# Designing a minibinder against RsfS

The target is the bacterial ribosomal silencing factor RsfS.

Target sequence: MDSADLMRLAKLAIEEKKGEDVVVFQVASRVGYTDYIIVATGQNRRHVEAIVEEVRGKLVQNKQEIVGVEGREQGEWVLLDAGDLVVHVMQPATRDYYHLDQAWADCKIEVA

Starting binder: MREIKDIIREINHEHGLIANLIRSENAEEYASSVPGGIIFVSEDGDAYLIIQPNSPESDEEFLENASEELIELGEEIIELVDQ

Predicted structure:
Amino acid sequence: MDSADLMRLAKLAIEEKKGEDVVVFQVASRVGYTDYIIVATGQNRRHVEAIVEEVRGKLVQNKQEIVGVEGREQGEWVLLDAGDLVVHVMQPATRDYYHLDQAWADCKIEVA
Amino acid sequence: MREIKDIIREINHEHGLIANLIRSENAEEYASSVPGGIIFVSEDGDAYLIIQPNSPESDEEFLENASEELIELGEEIIELVDQ
Repeated sequence: MDSADLMRLAKLAIEEKKGEDVVVFQVASRVGYTDYIIVATGQNRRHVEAIVEEVRGKLVQNKQEIVGVEGREQGEWVLLDAGDLVVHVMQPATRDYYHLDQAWADCKIEVA
Repeated sequence: MREIKDIIREINHEHGLIANLIRSENAEEYASSVPGGIIFVSEDGDAYLIIQPNSPESDEEFLENASEELIELGEEIIELVDQ
């Protein structure tokens, strides 16, 4: 699966679980460790977990290797590393505190 | 020789942290405003590596207890960026 298809599959999974404020950054030519970064909001710990599990499950169903998942214990900021895609799922207060979206503001893309 | 992605993955998954390597027009402004974290900057100022815990409540403890090994990993990434 190419990295754009991987990104689209993950974005659909997030939306299916009603993830909010979903933003996609294309970073392939910039950072050298991944091609796409997605940032999304889950309203609470359980919502964050539901989004993360749906993304992970959909990727695995499509034979995508998951490199690692960090932060599930606390559920405030979860990183899912799928190699050519990294997904961040954060609770609202945590997303506001770190304002991670600003890191790659000039890399933001619109996904149809 | 290790690649940047291998070292990022070690920081994330062996140390349980969140590493972001940022090379964007906003990188300097973002790095100056982001709370917490250990920040590494490339020699020419083009790239920033930011290593953070996964919770605001952990920021102070993380900064106080950052290991020499973690610092060396971050420095290794920056050396590779500078090449």

Every structure and binding effect described here is a computed prediction, not a measurement.

## Helix 3, strand 1 and helix 2

Does D59E confer improved recognition of the target? Asp59, in binder helix 3, hydrogen-bonds to target Tyr97 and Tyr98 and rests against the latter.

Result: Yes, predicted recognition improves, and this becomes the working design. Glu59 keeps both bonds and lies against both tyrosines. Its extra methylene probably lets the carboxylate reach them more comfortably.

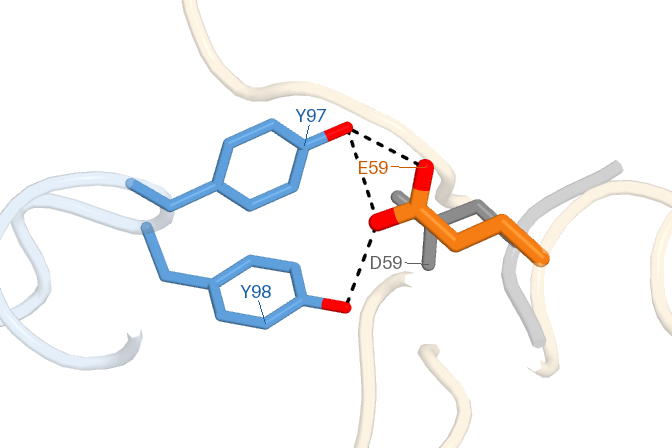
D59E beside target Tyr97 and Tyr98, with the old side chain gray, the new one orange and target residues blue. Here and below, any dashes link polar atoms that lie close in one sampled model; the text counts only contacts that most of the models share.

Do N20E, E59N and V81L cost us any binding? Binder Asn20, in strand 1, touches target Trp104, Glu59 holds the two tyrosines, and binder Val81, in helix 4, has no lasting contact.

Result: Yes, much predicted binding is lost. Glu20 adds contact with target Leu100, while Asn59 keeps its hydrogen bonds but loses its packing. A charge placed among hydrophobic side chains may be costly, though no mutation is tested alone.

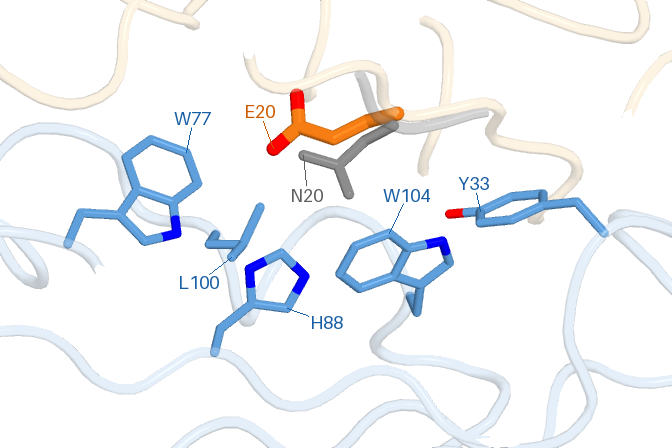
N20E with target Tyr33, Trp77, His88, Leu100 and Trp104.

Is the combination Y30A, V34A and P35A an upgrade? Tyr30, in binder helix 2, lies against target His99, Leu100, Gln102 and Ala103 and bonds to the Tyr98 backbone. In the following binder loop, Val34 grazes target Tyr98 and His99, and Pro35 sits on Tyr97 and Tyr98.

Result: No, a large predicted downgrade. Ala30 and Ala34 make no stable contact, and Ala35 reaches only target Tyr97. Alanine is presumably too small to cover this surface.

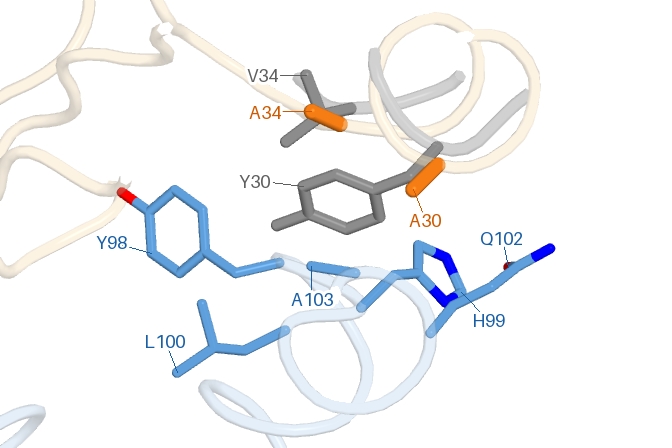
Y30A and V34A beside target Tyr98, His99, Leu100, Gln102 and Ala103.

## The loops and their neighbors

Does P53Q compromise recognition? Pro53, in the binder loop before helix 3, only brushes target Trp77 and Tyr98.

Result: Yes, predicted recognition suffers. Gln53 is equally peripheral, but binder Asn54 leaves target Gly71, and binder Ser55 switches its hydrogen bond from Gln74 to Glu76. Proline may matter here by holding the loop's shape.

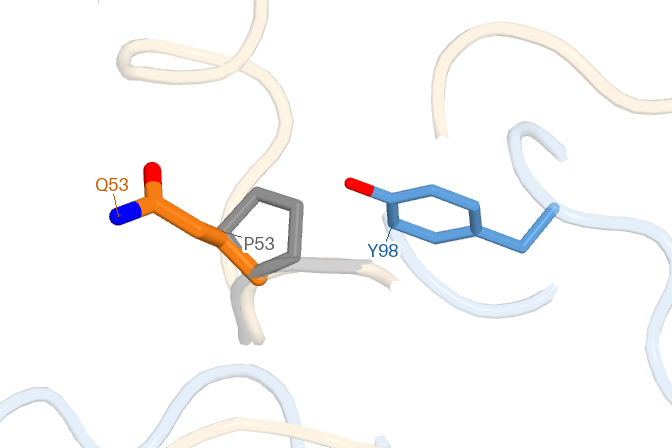
P53Q near target Tyr98.

Suppose we can only afford variants that improve binding. Does one with K5I, S24R and E57H qualify? Lys5, in binder helix 1, touches target Tyr33, and loop residue Ser24 bonds to the target's Ala103 backbone. Glu57, in binder helix 3, sits near the like-charged target Glu76.

Result: It doesn't; predicted binding goes down. Ile5 stays on target Tyr33, Arg24 bonds to the Gln102 backbone instead, and His57 bonds to Glu76. Binder Glu25 loses its backbone bond to target Asp106, so the bulky arginine may be disturbing that loop.

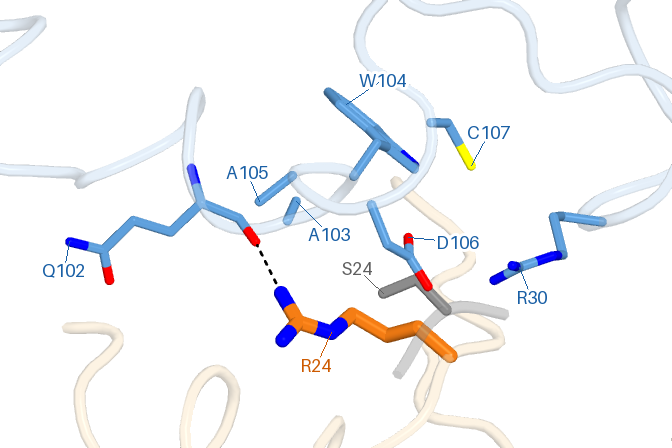
S24R with target Arg30 and the stretch from Gln102 to Cys107.

Is the I22V variant a stronger binder than the working design, or a weaker one? Ile22, in binder strand 1, nestles against target Ala103 and Trp104.

Result: Neither; it is predicted to bind about equally and is not adopted. Val22 touches only Ala103, but binder Leu21 gains contact with target Val31 and a backbone bond to Trp104, which may compensate.

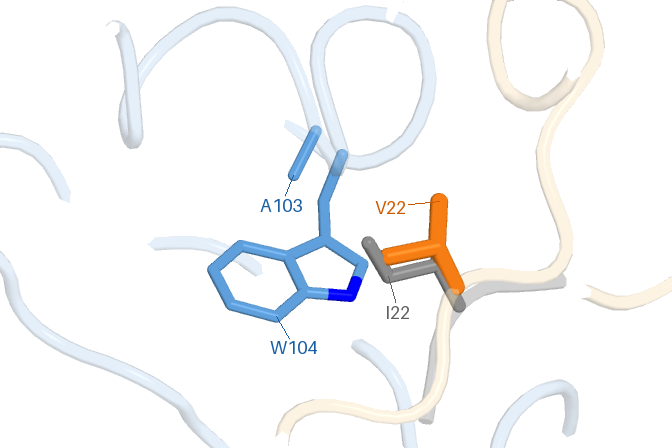
I22V beside target Ala103 and Trp104.

Do I4M, S55P and E57K improve recognition? Ile4, in binder helix 1, skims target Tyr33. Binder Ser55 bonds to target Gln74, touches Glu76 and makes a backbone bond to Tyr98, while Glu57 lies near Glu76.

Result: No, predicted recognition worsens sharply. Met4 settles on target Tyr33, Lys57 finds no partner, and Pro55 merely touches Gln74. Proline has neither a hydroxyl nor a backbone NH, so the lost hydrogen bonds are a plausible cause.

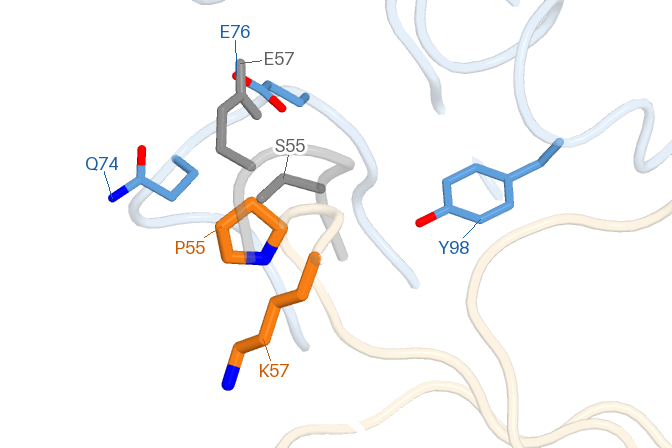
S55P and E57K with target Gln74, Glu76 and Tyr98.

Does E57P alone cost us anything in binding? The binder glutamate's only notable interaction is its apparent repulsion with target Glu76.

Result: Yes, predicted binding falls. Pro57 has no stable contact and nothing else changes, so the contacts do not explain it. Perhaps glutamate steadies the start of helix 3, where negative charge is generally favorable.

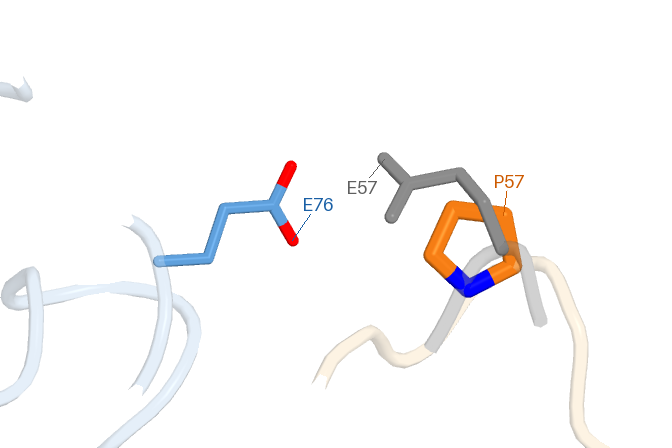
E57P near target Glu76.

Is the combination G37A, S58L and I77V an upgrade? Binder Gly37, in a loop, and Ile77, in helix 4, do not engage the target. Ser58, in helix 3, just reaches target Gln74.

Result: Yes, a predicted upgrade, and all three mutations enter the working design. Leu58 packs against target Gln74, while binder Ser55 bonds to Glu76 instead of Gln74. The larger side chain may help, but Ala37 and Val77 could also act through the binder's fold.

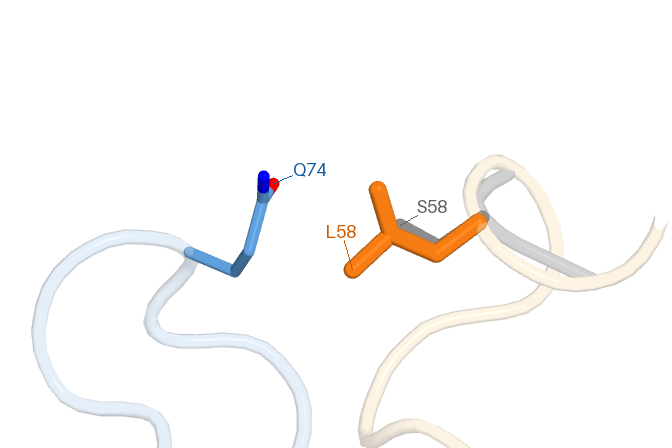
S58L beside target Gln74.

## The strands, helix 1 and the surrounding contacts

Do L21T, Y30F and Q52R compromise recognition? Leu21, in binder strand 1, rests on target Tyr33. Binder Tyr30 covers the target's His99 region and bonds to the Tyr98 backbone, and Gln52, in strand 3, lies against target Trp77 and Tyr98.

Result: Yes, predicted recognition is badly compromised. The model cannot place this binder reliably, so its contacts cannot be read. A smaller side chain at 21, a missing hydroxyl at 30 or a charge at 52 could each contribute.

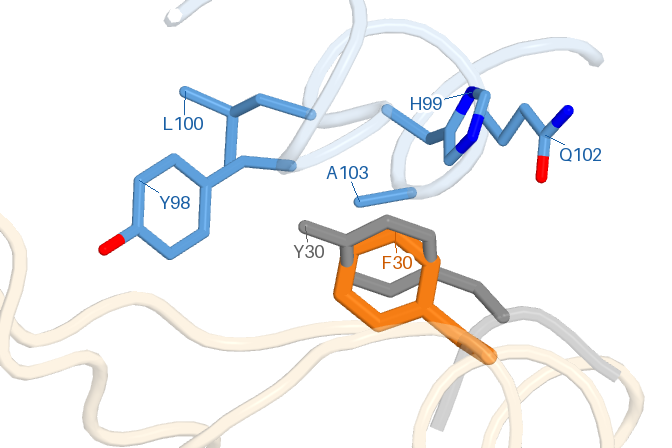
Y30F with target Tyr98, His99, Leu100, Gln102 and Ala103.

If we pay only for better binding, does a variant with L17H, Q52M and E59D qualify? Binder loop residue Leu17 grazes target Glu70, Gln52 touches Trp77 and Tyr98, and Glu59 holds Tyr97 and Tyr98.

Result: It doesn't; predicted binding drops steeply. His17 has no lasting contact, while Met52 and Asp59 keep their predecessors' partners. Reversing the earlier D59E gain may contribute, but the contacts do not account for so large a loss.

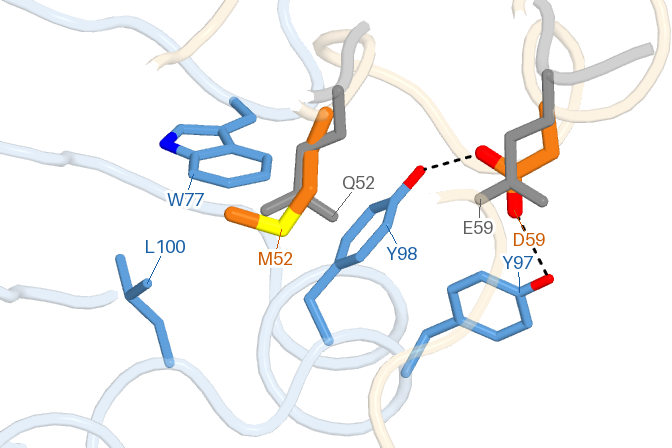
E59D and Q52M with target Trp77, Tyr97, Tyr98 and Leu100.

Do I8V, N12W and I22V make a stronger binder than the working design, or a weaker one? In binder helix 1, Ile8 touches target Tyr33, and Asn12 hardly reaches Glu70 and Leu79. Binder Ile22 meets target Ala103 and Trp104.

Result: A stronger one by prediction, and it becomes the working design. Val8 keeps target Tyr33, Val22 keeps Ala103, and Trp12 spreads across Tyr33, Leu79, Asp81 and Val86. Binder Arg9 also regains an earlier salt bridge with Asp81. Filling this largely hydrophobic patch is a likely benefit, especially as I22V alone was neutral, but Trp12 is never tested by itself.

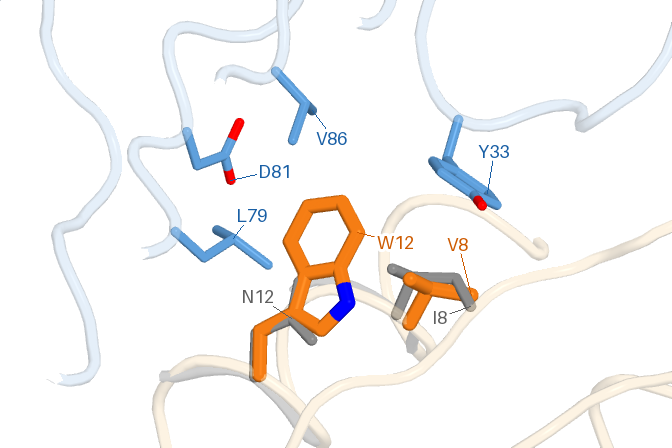
N12W and I8V with target Tyr33, Leu79, Asp81 and Val86.

Do R9K, L21Q and Y30S improve recognition? Binder Arg9 pairs with target Asp81 and bonds to the backbones of Tyr33 and Gly83. Binder Leu21 touches target Val31 and Tyr33, with backbone bonds to Tyr33 and Trp104. Binder Tyr30 covers target His99, Gln102 and Ala103.

Result: No, predicted recognition is far worse. Lys9 keeps only the salt bridge, Gln21 loses the bond to target Trp104, and Ser30 loses contact. Lysine probably cannot reproduce arginine's spread of hydrogen bonds, nor serine the ring's coverage.

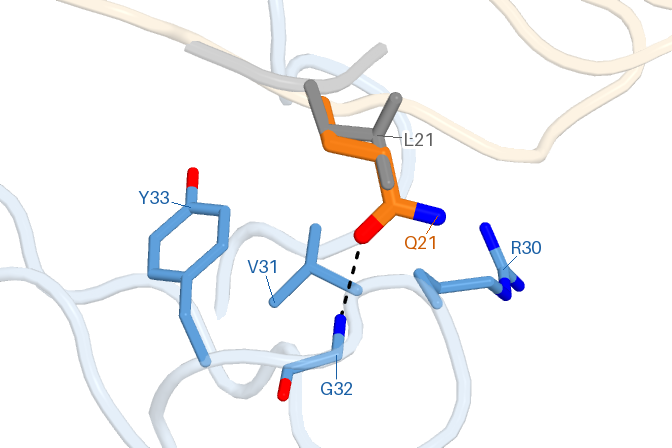
L21Q with target Arg30, Val31, Gly32 and Tyr33.

Do V8T, R9Y and I18M cost us binding? Binder Val8 touches target Tyr33, Arg9 anchors at Asp81, and Ile18, in strand 1, lies on target Trp77 and Leu79.

Result: Yes, some predicted binding is lost. Thr8 and Met18 keep those partners, but Tyr9 only leans on target Val67. Losing arginine's salt bridge and hydrogen bonds is the most visible explanation, though not an isolated one.

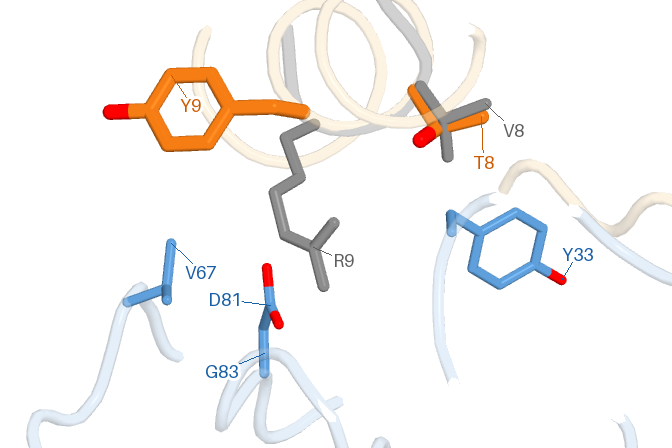
R9Y and V8T with target Tyr33, Val67, Asp81 and Gly83.

Is the combination R9L, Y30R and E59Q an upgrade? These binder positions hold, respectively, target Asp81, the patch from His99 to Ala103, and the Tyr97–Tyr98 pair.

Result: No, a large predicted downgrade. Leu9 scarcely meets target Val67 and Asp81, the binder's new Arg30 only bonds to the Gln102 backbone, and Gln59 bonds to Tyr97 alone. Three separate holds appear to loosen at once.

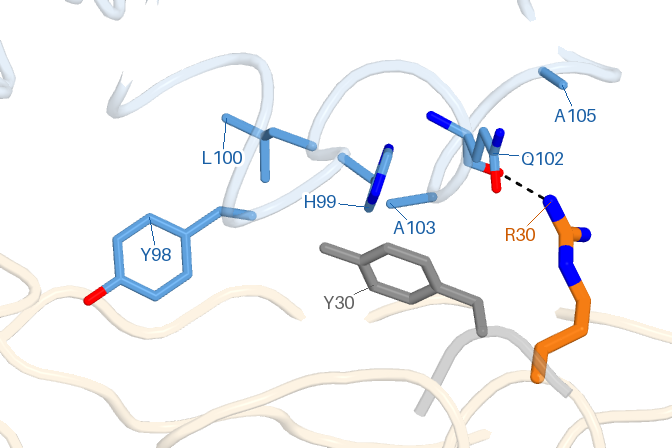
Y30R with target Tyr98, His99, Leu100, Gln102, Ala103 and Ala105.

Do N20S, V22E and S55H compromise recognition? Binder Asn20 touches target Trp104, Val22 touches Ala103, and Ser55 bonds to Gln74 and Glu76 and, through its backbone, to Tyr98.

Result: Yes, predicted recognition declines. Ser20 makes only glancing contacts, Glu22 adds packing and a hydrogen bond with target Trp104, and His55 keeps its bonds except that to Gln74. As with Glu20, placing a charge beside Trp104 may cost more than the new contacts repay.

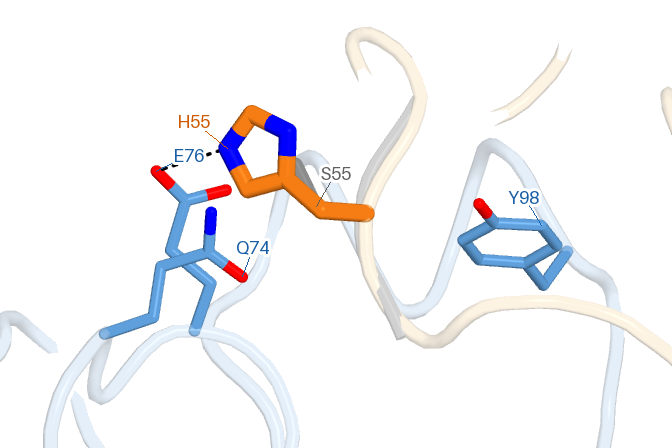
S55H with target Gln74, Glu76 and Tyr98.

## The whole interface

The best design carries I8V, N12W, I22V, G37A, S58L, D59E and I77V. It is predicted to bind far better than the starting binder, with a confidently modelled interface.

Final binder: MREIKDIVREIWHEHGLIANLVRSENAEEYASSVPGAIIFVSEDGDAYLIIQPNSPELEEEFLENASEELIELGEEVIELVDQ

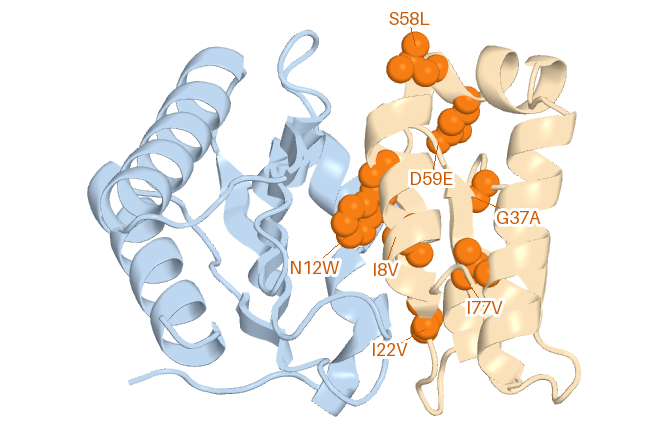
The final complex, with the target pale blue, the binder pale orange and the side chains that differ from the start as orange spheres.

What does this target want? Around target Tyr33, Leu79, Asp81 and Val86, the predictions favor a large aromatic at binder position 12, with Arg9 and His13 supplying polar bonds to Asp81. They favor hydrophobic residues along binder strand 1: Ile18 against target Trp77 and Leu79, Leu21 against Val31 and Tyr33, and valine or isoleucine at 22 against Ala103.

Along the target's Tyr97–Ala103 stretch, they favor binder Tyr30, Pro35 and Gln52 for packing, and glutamate over aspartate at 59. Nearby, they favor Pro53, a hydrogen-bonding Ser55 and, tentatively, Leu58.

The predictions argue against replacing binder Arg9 or Tyr30, putting acids beside target Trp104, or introducing proline at binder position 55 or 57. They also favor keeping Glu57 despite its like-charged neighbor. Much of this rests on grouped mutations, so it is firmest at binder positions 22, 53, 57 and 59, where single changes are tested.